User: The target is a cytochrome c domain-containing protein from Pseudomonadota, possibly just one domain of it: MIQLTPVSAALDTARQAELLYLLKHDCGSCHGMTRKGGLGPPLLPENLRDRPPMFMENTVLDGRPGTPMPPWRGLLTEQEVRWLVEAIRRGEGL

The starting binder is a nanobody, numbered sequentially along its chain: EVQLVESGGGLVQAGGSLRLSCVASGITLGYHANAWYRQPPGNERDWVATIWQDKTAYADSVKGRFTVSRDNAKNTLYLQMNSLEPEDTATYYCWDNANAIWGQGTLVTVSS

Folding the sequences together gives this model.
């Protein structure tokens, strides 16, 4: 019997819910609870239309030095950040 | 009235250790990200460490020397700083991500 390492191709529903909770509270504190902005810039789909998704992913992973936007690398995986950015861009939870 | 109050700063010789504390009131720590930042004299405030859930992350300059932790029963965030270097001299700030608030800071001076 060959044992295969599990391959995660997508986030499960529980993890997606955790990321949306993070988005609402940990991101929303600065970006607005409805993503209309605050201490940080707005994150509505129309605000992000012309931004490449990879730029957004790198901003979440590496943060914005000199600001309270911390790097999330090491706290979230690249897959989780990609999912989160896609959720933001489609207006999930609005 | 949401507050973060840092303590434990002081003067220490290079190679020494300090433990910083950040006591929260008006909020409950443990559900959202908490972090330490530092501002060296005449410079911008730099990220040091974050704790979220049971995970931690550190700036490269402090990795292996500093440890962030959180005691939810005491509503307190900690930063254990070992092998201190003069370049670690800064005002250290506690940050609560969910409320977007800073503490007032605690000064750490590392002498050579």
């Amino acid at each position: 019997m060959i044992q295969l390492t599990p391959v995660s191709a997508a986030l499960d529903t529980a993890r997606q819910a955790e990321l949306l909770y993070l988005l609402k509270h940990d991101c929303g504190s600065c970006h607005g609870m409805t993503r209309k902005g605050g201490l940080g810039p707005p994150l509505l789909p129309e605000n992000l239309r012309d931004r490449p998704p990879m730029f957004m992913e790198n901003t979440v992973l590496d943060g914005r030095p000199g600001t309270p936007m911390p790097p999330w690398r090491g706290l979230l995986t690249e897959q989780e950040v990609r999912w989160l950015v896609e959720a933001i861009r489609r207006g999930e939870g609005l | 009235e949401v507050q973060l109050v840092e303590s434990g700063g002081g003067l220490v010789q290079a190679g020494g250790s300090l433990r910083l504390s950040c006591v929260a009131s008006g909020i409950t720590l443990g559900y959202h990200a908490n972090a330490w930042y530092r501002q060296p004299p005449g410079n911008e405030r730099d990220w040091v460490a974050t704790i979220w859930q049971d995970k931690t992350a550190y700036a490269d300059s402090v990795k292996g020397r500093f440890t962030v932790s959180r005691d939810n029963a005491k509503n307190t965030l900690y930063l254990q700083m070992n092998s201190l270097e003069p370049e670690d001299t800064a005002t250290y700030y506690c940050w609560d991500n969910a409320n977007a608030i800073w503490g007032q800071g605690t000064l750490v001076t590392v002498s050579s």

Where do they meet?

Expert: The nanobody covers a helical stretch of the target, including Leu22, Asp26 and Ser29, and a loop running through Pro68, Trp72 and Leu75. Its CDR1 and CDR3 meet the helical part, while CDR2 and several framework aromatics lie against the loop. Every structure and outcome here is a model's prediction, not an experimental result.

User: With Asn97Val/Ala98Arg in the binder, is the complex more or less stable?

Expert: More stable, by prediction, so this mutant becomes the baseline. In CDR3, Asn97 hydrogen bonds to the target's Asp26. Val97 packs against that residue instead and keeps the backbone hydrogen bond to Ser29. Ala98 hardly reaches the target, whereas the longer Arg98 rests on its His25. The binder's Ala33 also picks up the target's Trp72. Added packing may outweigh the lost hydrogen bonds, though neither swap can be credited alone.

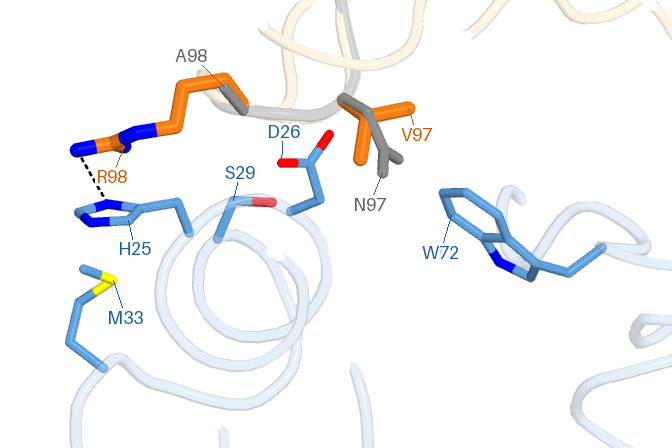
Asn97Val/Ala98Arg near the target's His25, Asp26 and Ser29, with old side chains gray, new ones orange and target residues blue. Dashes in these pictures mark polar contacts in a single prediction; the discussion ignores those that don't recur across predictions.

User: Would Ala33Pro/Asn34Leu count as affinity maturation?

Expert: Yes, predicted affinity rises, and both CDR1 swaps join the baseline. Pro33 trades a backbone hydrogen bond to the target's Asp26 for packing on it, still touching Trp72. Position 34 makes no steady contact either way. The binder's His32 loses its hold on the helix, but Arg98 gains a salt bridge to Asp26, and Lys55 a hydrogen bond to the target's Leu75 backbone. Proline's rigid ring may help settle this arrangement.

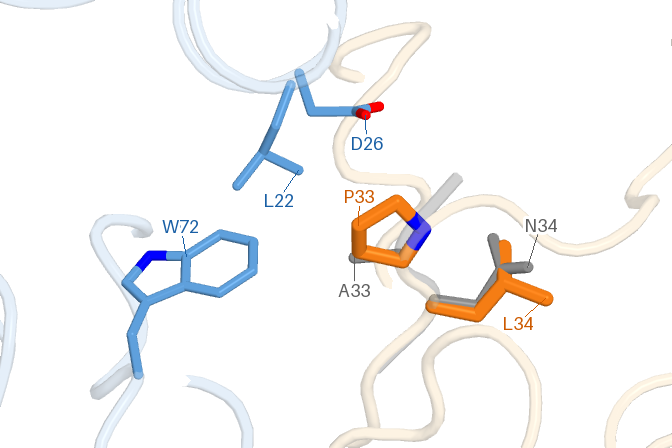
Ala33Pro/Asn34Leu with the target's Leu22, Asp26 and Trp72.

User: Does the nanobody bind better or worse after Ala57Met/Ala100Gly?

Expert: Far worse, the prediction says. In CDR2, Met57 keeps alanine's contact with the target's Leu75 and adds Arg73. In CDR3, Gly100 all but loses Ser29. Glycine may also loosen the loop, but these modest contact changes don't explain so large a drop.

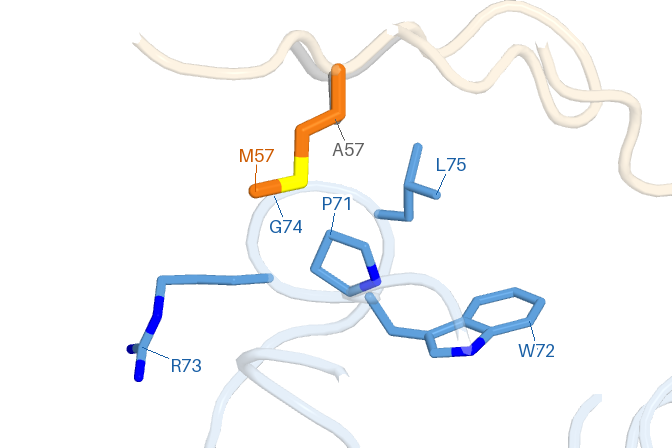
Ala57Met beside the target's Arg73, Gly74 and Leu75.

User: True or false: with Thr50Glu/Thr56Val, the nanobody no longer binds as well as the baseline.

Expert: True, it is predicted to bind much less well, and no reliable pose emerges. In the baseline's CDR2, Thr50 sits against the target's Leu75, while Thr56 only grazes Gly74 and Leu75. Burying a charged glutamate beside leucine is a plausible cause.

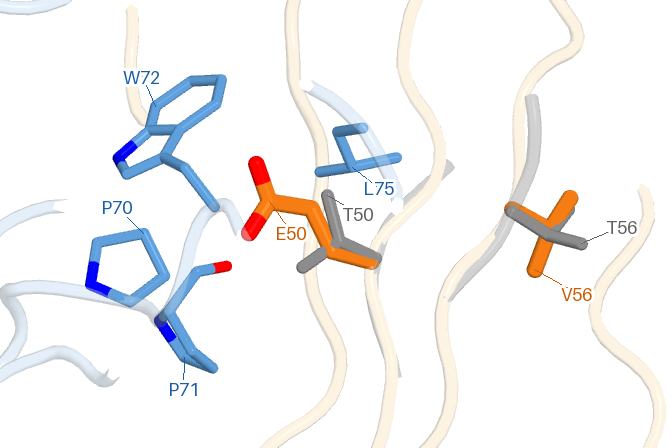
Thr50Glu/Thr56Val laid onto the baseline's pose, with the target's Pro71, Trp72 and Leu75.

User: Would binding suffer with Trp52Leu/Ala100Phe?

Expert: Yes, it is expected to suffer. Trp52 in CDR2 spans the target's Leu22, Leu75 and Leu76, but the smaller leucine reaches only Leu75. Phe100 leaves the target's Ser29 for Cys30 and Leu39. The binder also loses Tyr37's packing on Pro68 and Lys55's hydrogen bond. The new phenylalanine contacts apparently fail to make up for this.

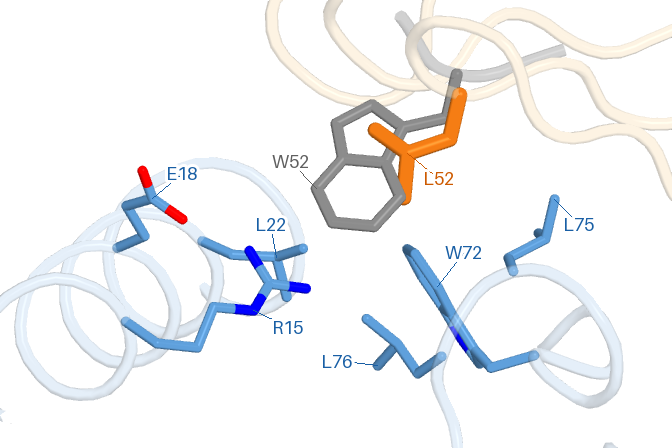
Trp52Leu among the target's Leu22, Leu75 and Leu76.

User: Is Pro33Ala/Trp52Tyr a gain or a loss for binding?

Expert: A predicted loss. Ala33 keeps the target's Trp72 but lets go of Asp26. Tyr52 holds Leu22 and Leu75 and touches Trp72, yet misses Leu76, and the binder's Lys55 loses its hydrogen bond. Both side chains shrink, so either could be responsible.

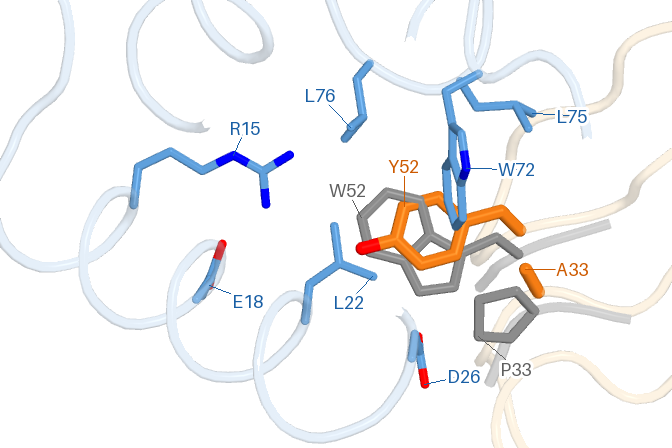
Pro33Ala/Trp52Tyr with the target's Leu22, Asp26, Trp72, Leu75 and Leu76.

User: Would Trp52Tyr/Ala57Ser make the complex more or less stable?

Expert: About equally stable in the model, so the baseline stays. Tyr52 again misses the target's Leu76, and Lys55's hydrogen bond goes. Ser57 stays on Leu75 and adds a hydrogen bond to the Arg73 backbone. Either that compensates, or tyrosine costs little and the previous mutant mainly misses its proline.

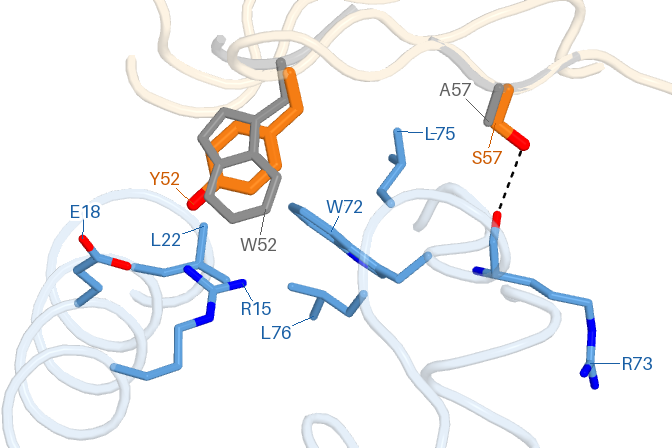
Trp52Tyr/Ala57Ser with the target's Leu22, Arg73, Leu75 and Leu76.

User: Does Thr50Met/Arg98Leu mature affinity?

Expert: No, predicted affinity erodes sharply, with no dependable pose. The baseline's Arg98 lies on the target's Tyr21 and pairs with Asp26, a salt bridge leucine cannot form. Methionine may also be too long for Thr50's place against Leu75.

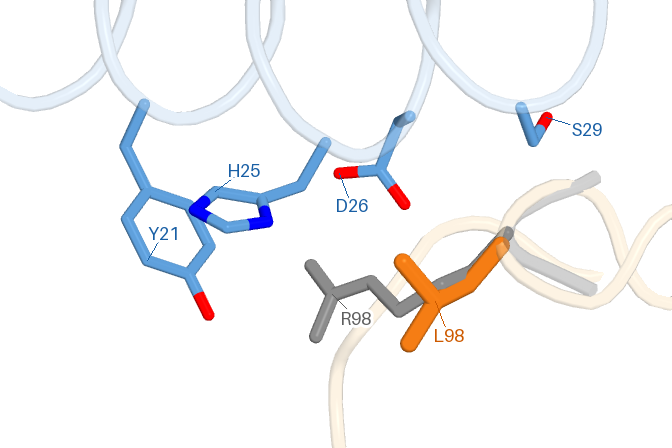
Arg98Leu near the target's Tyr21, His25 and Asp26.

User: Is binding better or worse after Trp52Leu/Arg98Ala?

Expert: Worse, as computed. Leu52 again keeps just Leu75 of the target's three leucines, and Lys55's hydrogen bond disappears. Ala98 gives up Tyr21 and the salt bridge, merely brushing His25, Asp26 and Ser29. Hydrophobic cover and charge pairing go together, and both probably matter.

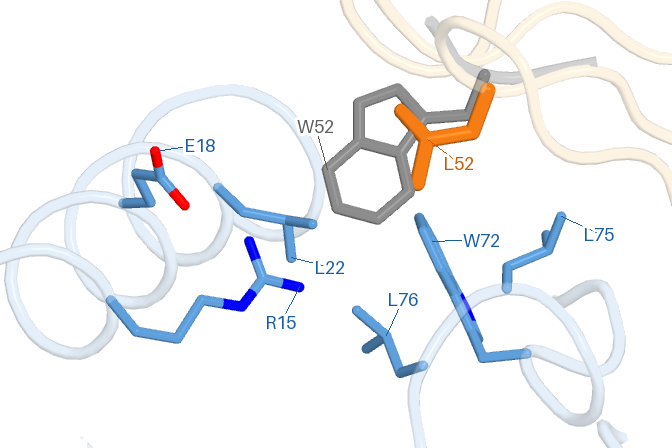
Trp52Leu facing the target's Leu22, Trp72, Leu75 and Leu76.

User: True or false: Thr56Asn/Arg98Thr leaves the nanobody binding less well than the baseline.

Expert: True, according to the prediction. Asn56 stays at the fringe, as threonine does. Thr98 hydrogen bonds to the target's Asp26 but has neither the charge for a salt bridge nor the contact with Tyr21. A short polar group seems an incomplete substitute for arginine.

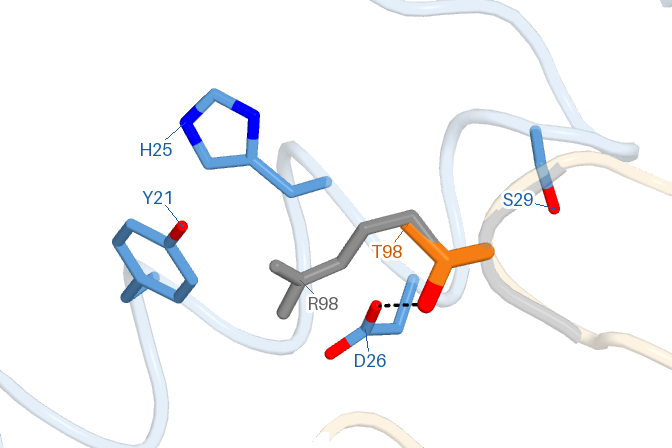
Arg98Thr with the target's Tyr21, His25 and Asp26.

User: If Lys55Asn/Ala57Ile were made, would binding suffer?

Expert: No, it is predicted to hold steady, and the baseline is kept. In CDR2, Asn55 gives up lysine's packing and hydrogen bond at the target's Leu75, but also removes a positive charge near its Arg15. Ile57 extends from Leu75 to Trp72 and Gly74, and the binder's Trp52 gains Glu18. The gains and losses may cancel.

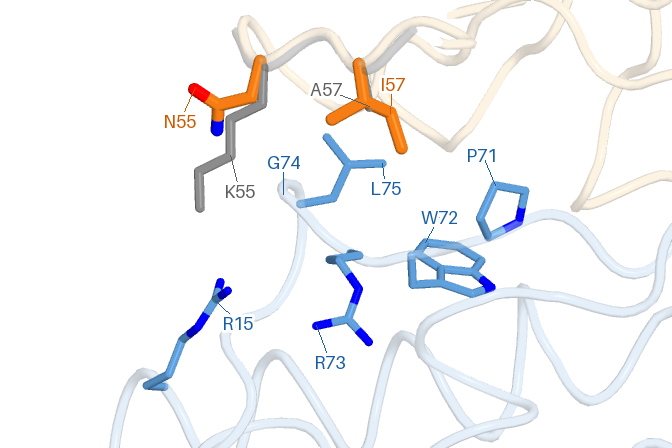
Lys55Asn/Ala57Ile with the target's Arg15, Trp72, Gly74 and Leu75.

User: Would Lys55Gly/Arg98Lys be a gain or a loss?

Expert: A large predicted loss, with no trustworthy pose to inspect. Glycine removes the side chain lying on the target's Leu75 and may make CDR2 floppier. Lys98 keeps the charge but lacks arginine's flat, multi-donor tip, which may suit Tyr21 and Asp26 better. The two effects can't be separated.

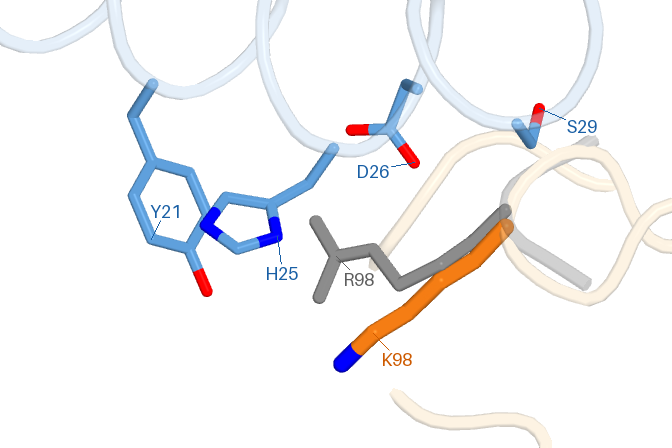
Arg98Lys laid onto the baseline's pose, with the target's Tyr21, His25 and Asp26.

User: Is the complex more or less stable with Thr56Trp/Arg98Leu?

Expert: Much less stable in the model. Despite its bulk, Trp56 still only skims the target's Gly74 and Leu75. Leu98 rests on His25, abandoning Tyr21 and Asp26. The missing salt bridge probably contributes, but the contacts don't show why this mutant fares worse than those with alanine or threonine at 98.

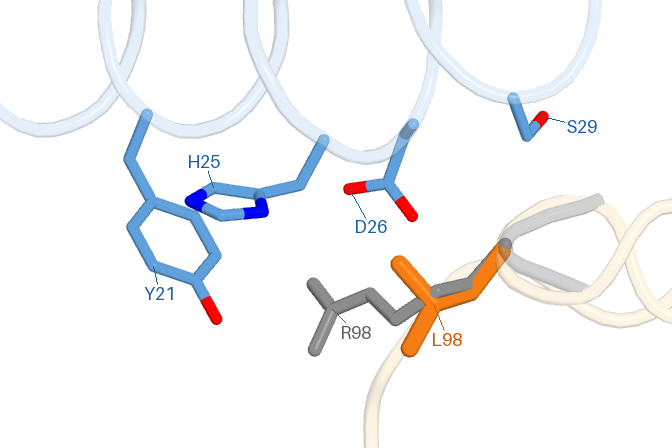
Arg98Leu beside the target's Tyr21, His25, Asp26 and Ser29.

User: Is Pro33Ala/Trp52Leu an affinity-maturing change?

Expert: No, computed affinity falls. Ala33 loses the target's Asp26, Leu52 loses Leu22 and Leu76, and Lys55's hydrogen bond goes too. The binder's Val97 gains Trp72 and Arg98 gains His25, evidently too little in return. Every mutant with Leu52 falls behind, suggesting that the leucine patch needs a broader side chain.

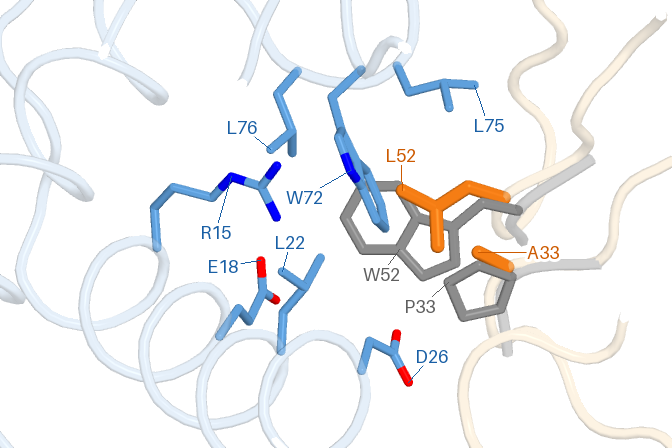
Pro33Ala/Trp52Leu with the target's Leu22, Asp26, Trp72 and Leu76.

User: Does Pro33Leu/Thr56Asn bind better or worse?

Expert: Far worse, by prediction. Leu33 touches the target's Trp72 but not Asp26, and Asn56 remains peripheral. As both alanine and leucine lose that Asp26 contact, proline's shape may matter more than hydrophobic bulk, though the contacts leave the size of the drop unexplained.

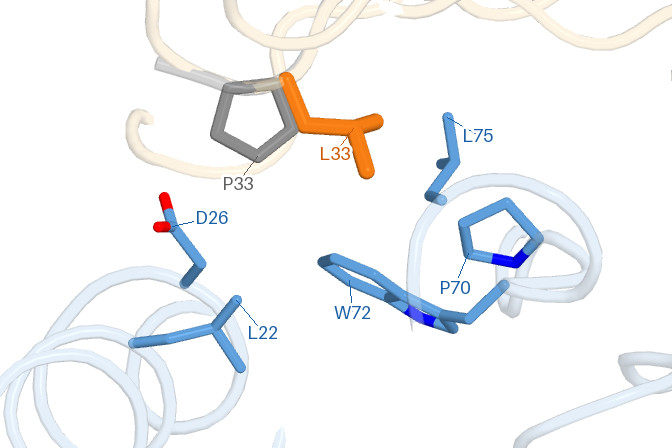
Pro33Leu with the target's Leu22, Asp26 and Trp72.

User: True or false: with Thr50Ile/Arg98Tyr, binding falls short of the baseline.

Expert: True, predicted binding is far weaker, and the model finds no convincing pose. Tyr98 cannot form a salt bridge with the target's Asp26. Ile50 replaces threonine's hydroxyl with extra bulk beside Leu75. Charged and hydrophobic replacements at 50 all leave the pose uncertain, hinting at a tight fit, although each comes with another swap.

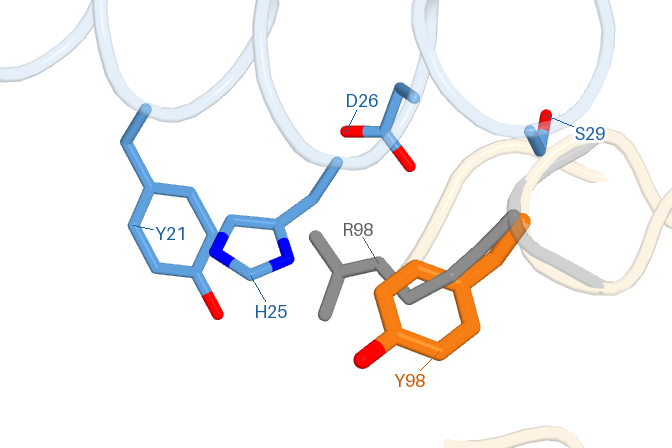
Arg98Tyr near the target's Tyr21, His25 and Asp26.

User: Which design comes out best overall?

Expert: The one carrying Ala33Pro/Asn34Leu/Asn97Val/Ala98Arg: EVQLVESGGGLVQAGGSLRLSCVASGITLGYHPLAWYRQPPGNERDWVATIWQDKTAYADSVKGRFTVSRDNAKNTLYLQMNSLEPEDTATYYCWDVRNAIWGQGTLVTVSS

It is predicted to bind far better than the starting nanobody, with moderate confidence in the modelled interface.

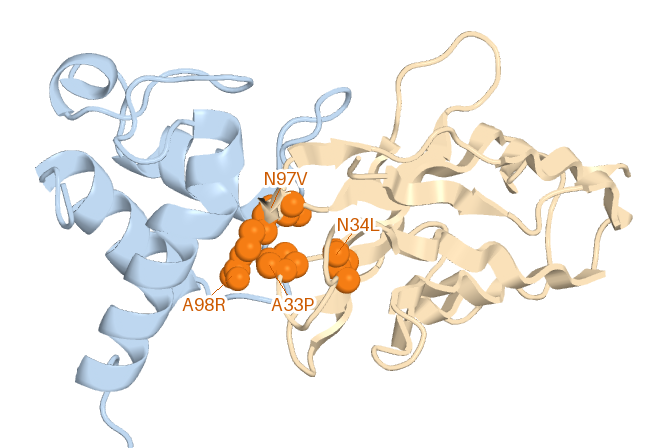
The whole final complex, with the target pale blue, the binder pale orange and side chains that differ from the start as orange spheres.

User: What does this target want from a binder?

Expert: The predictions favor surrounding the target's Asp26 with a rigid Pro33, a compact Val97 and an Arg98 that forms a salt bridge while resting on Tyr21. Over the target's Leu22, Leu75 and Leu76, they favor a broad aromatic at binder position 52, either tryptophan or, alongside Ser57, tyrosine, with a small Thr50 nearby. The framework's Tyr37, Trp47 and Trp102, plus Trp95 in CDR3, cover the target's Pro68 and Pro71, though none is varied here.

Binder positions 55 and 57 allow some variation, and 56 contributes little contact. The predictions argue against replacing Pro33 or Arg98, shrinking 52 to leucine, putting charge or bulk at 50, and introducing glycine at 55 or 100. All of these lessons come from paired swaps, so each position's share remains an inference.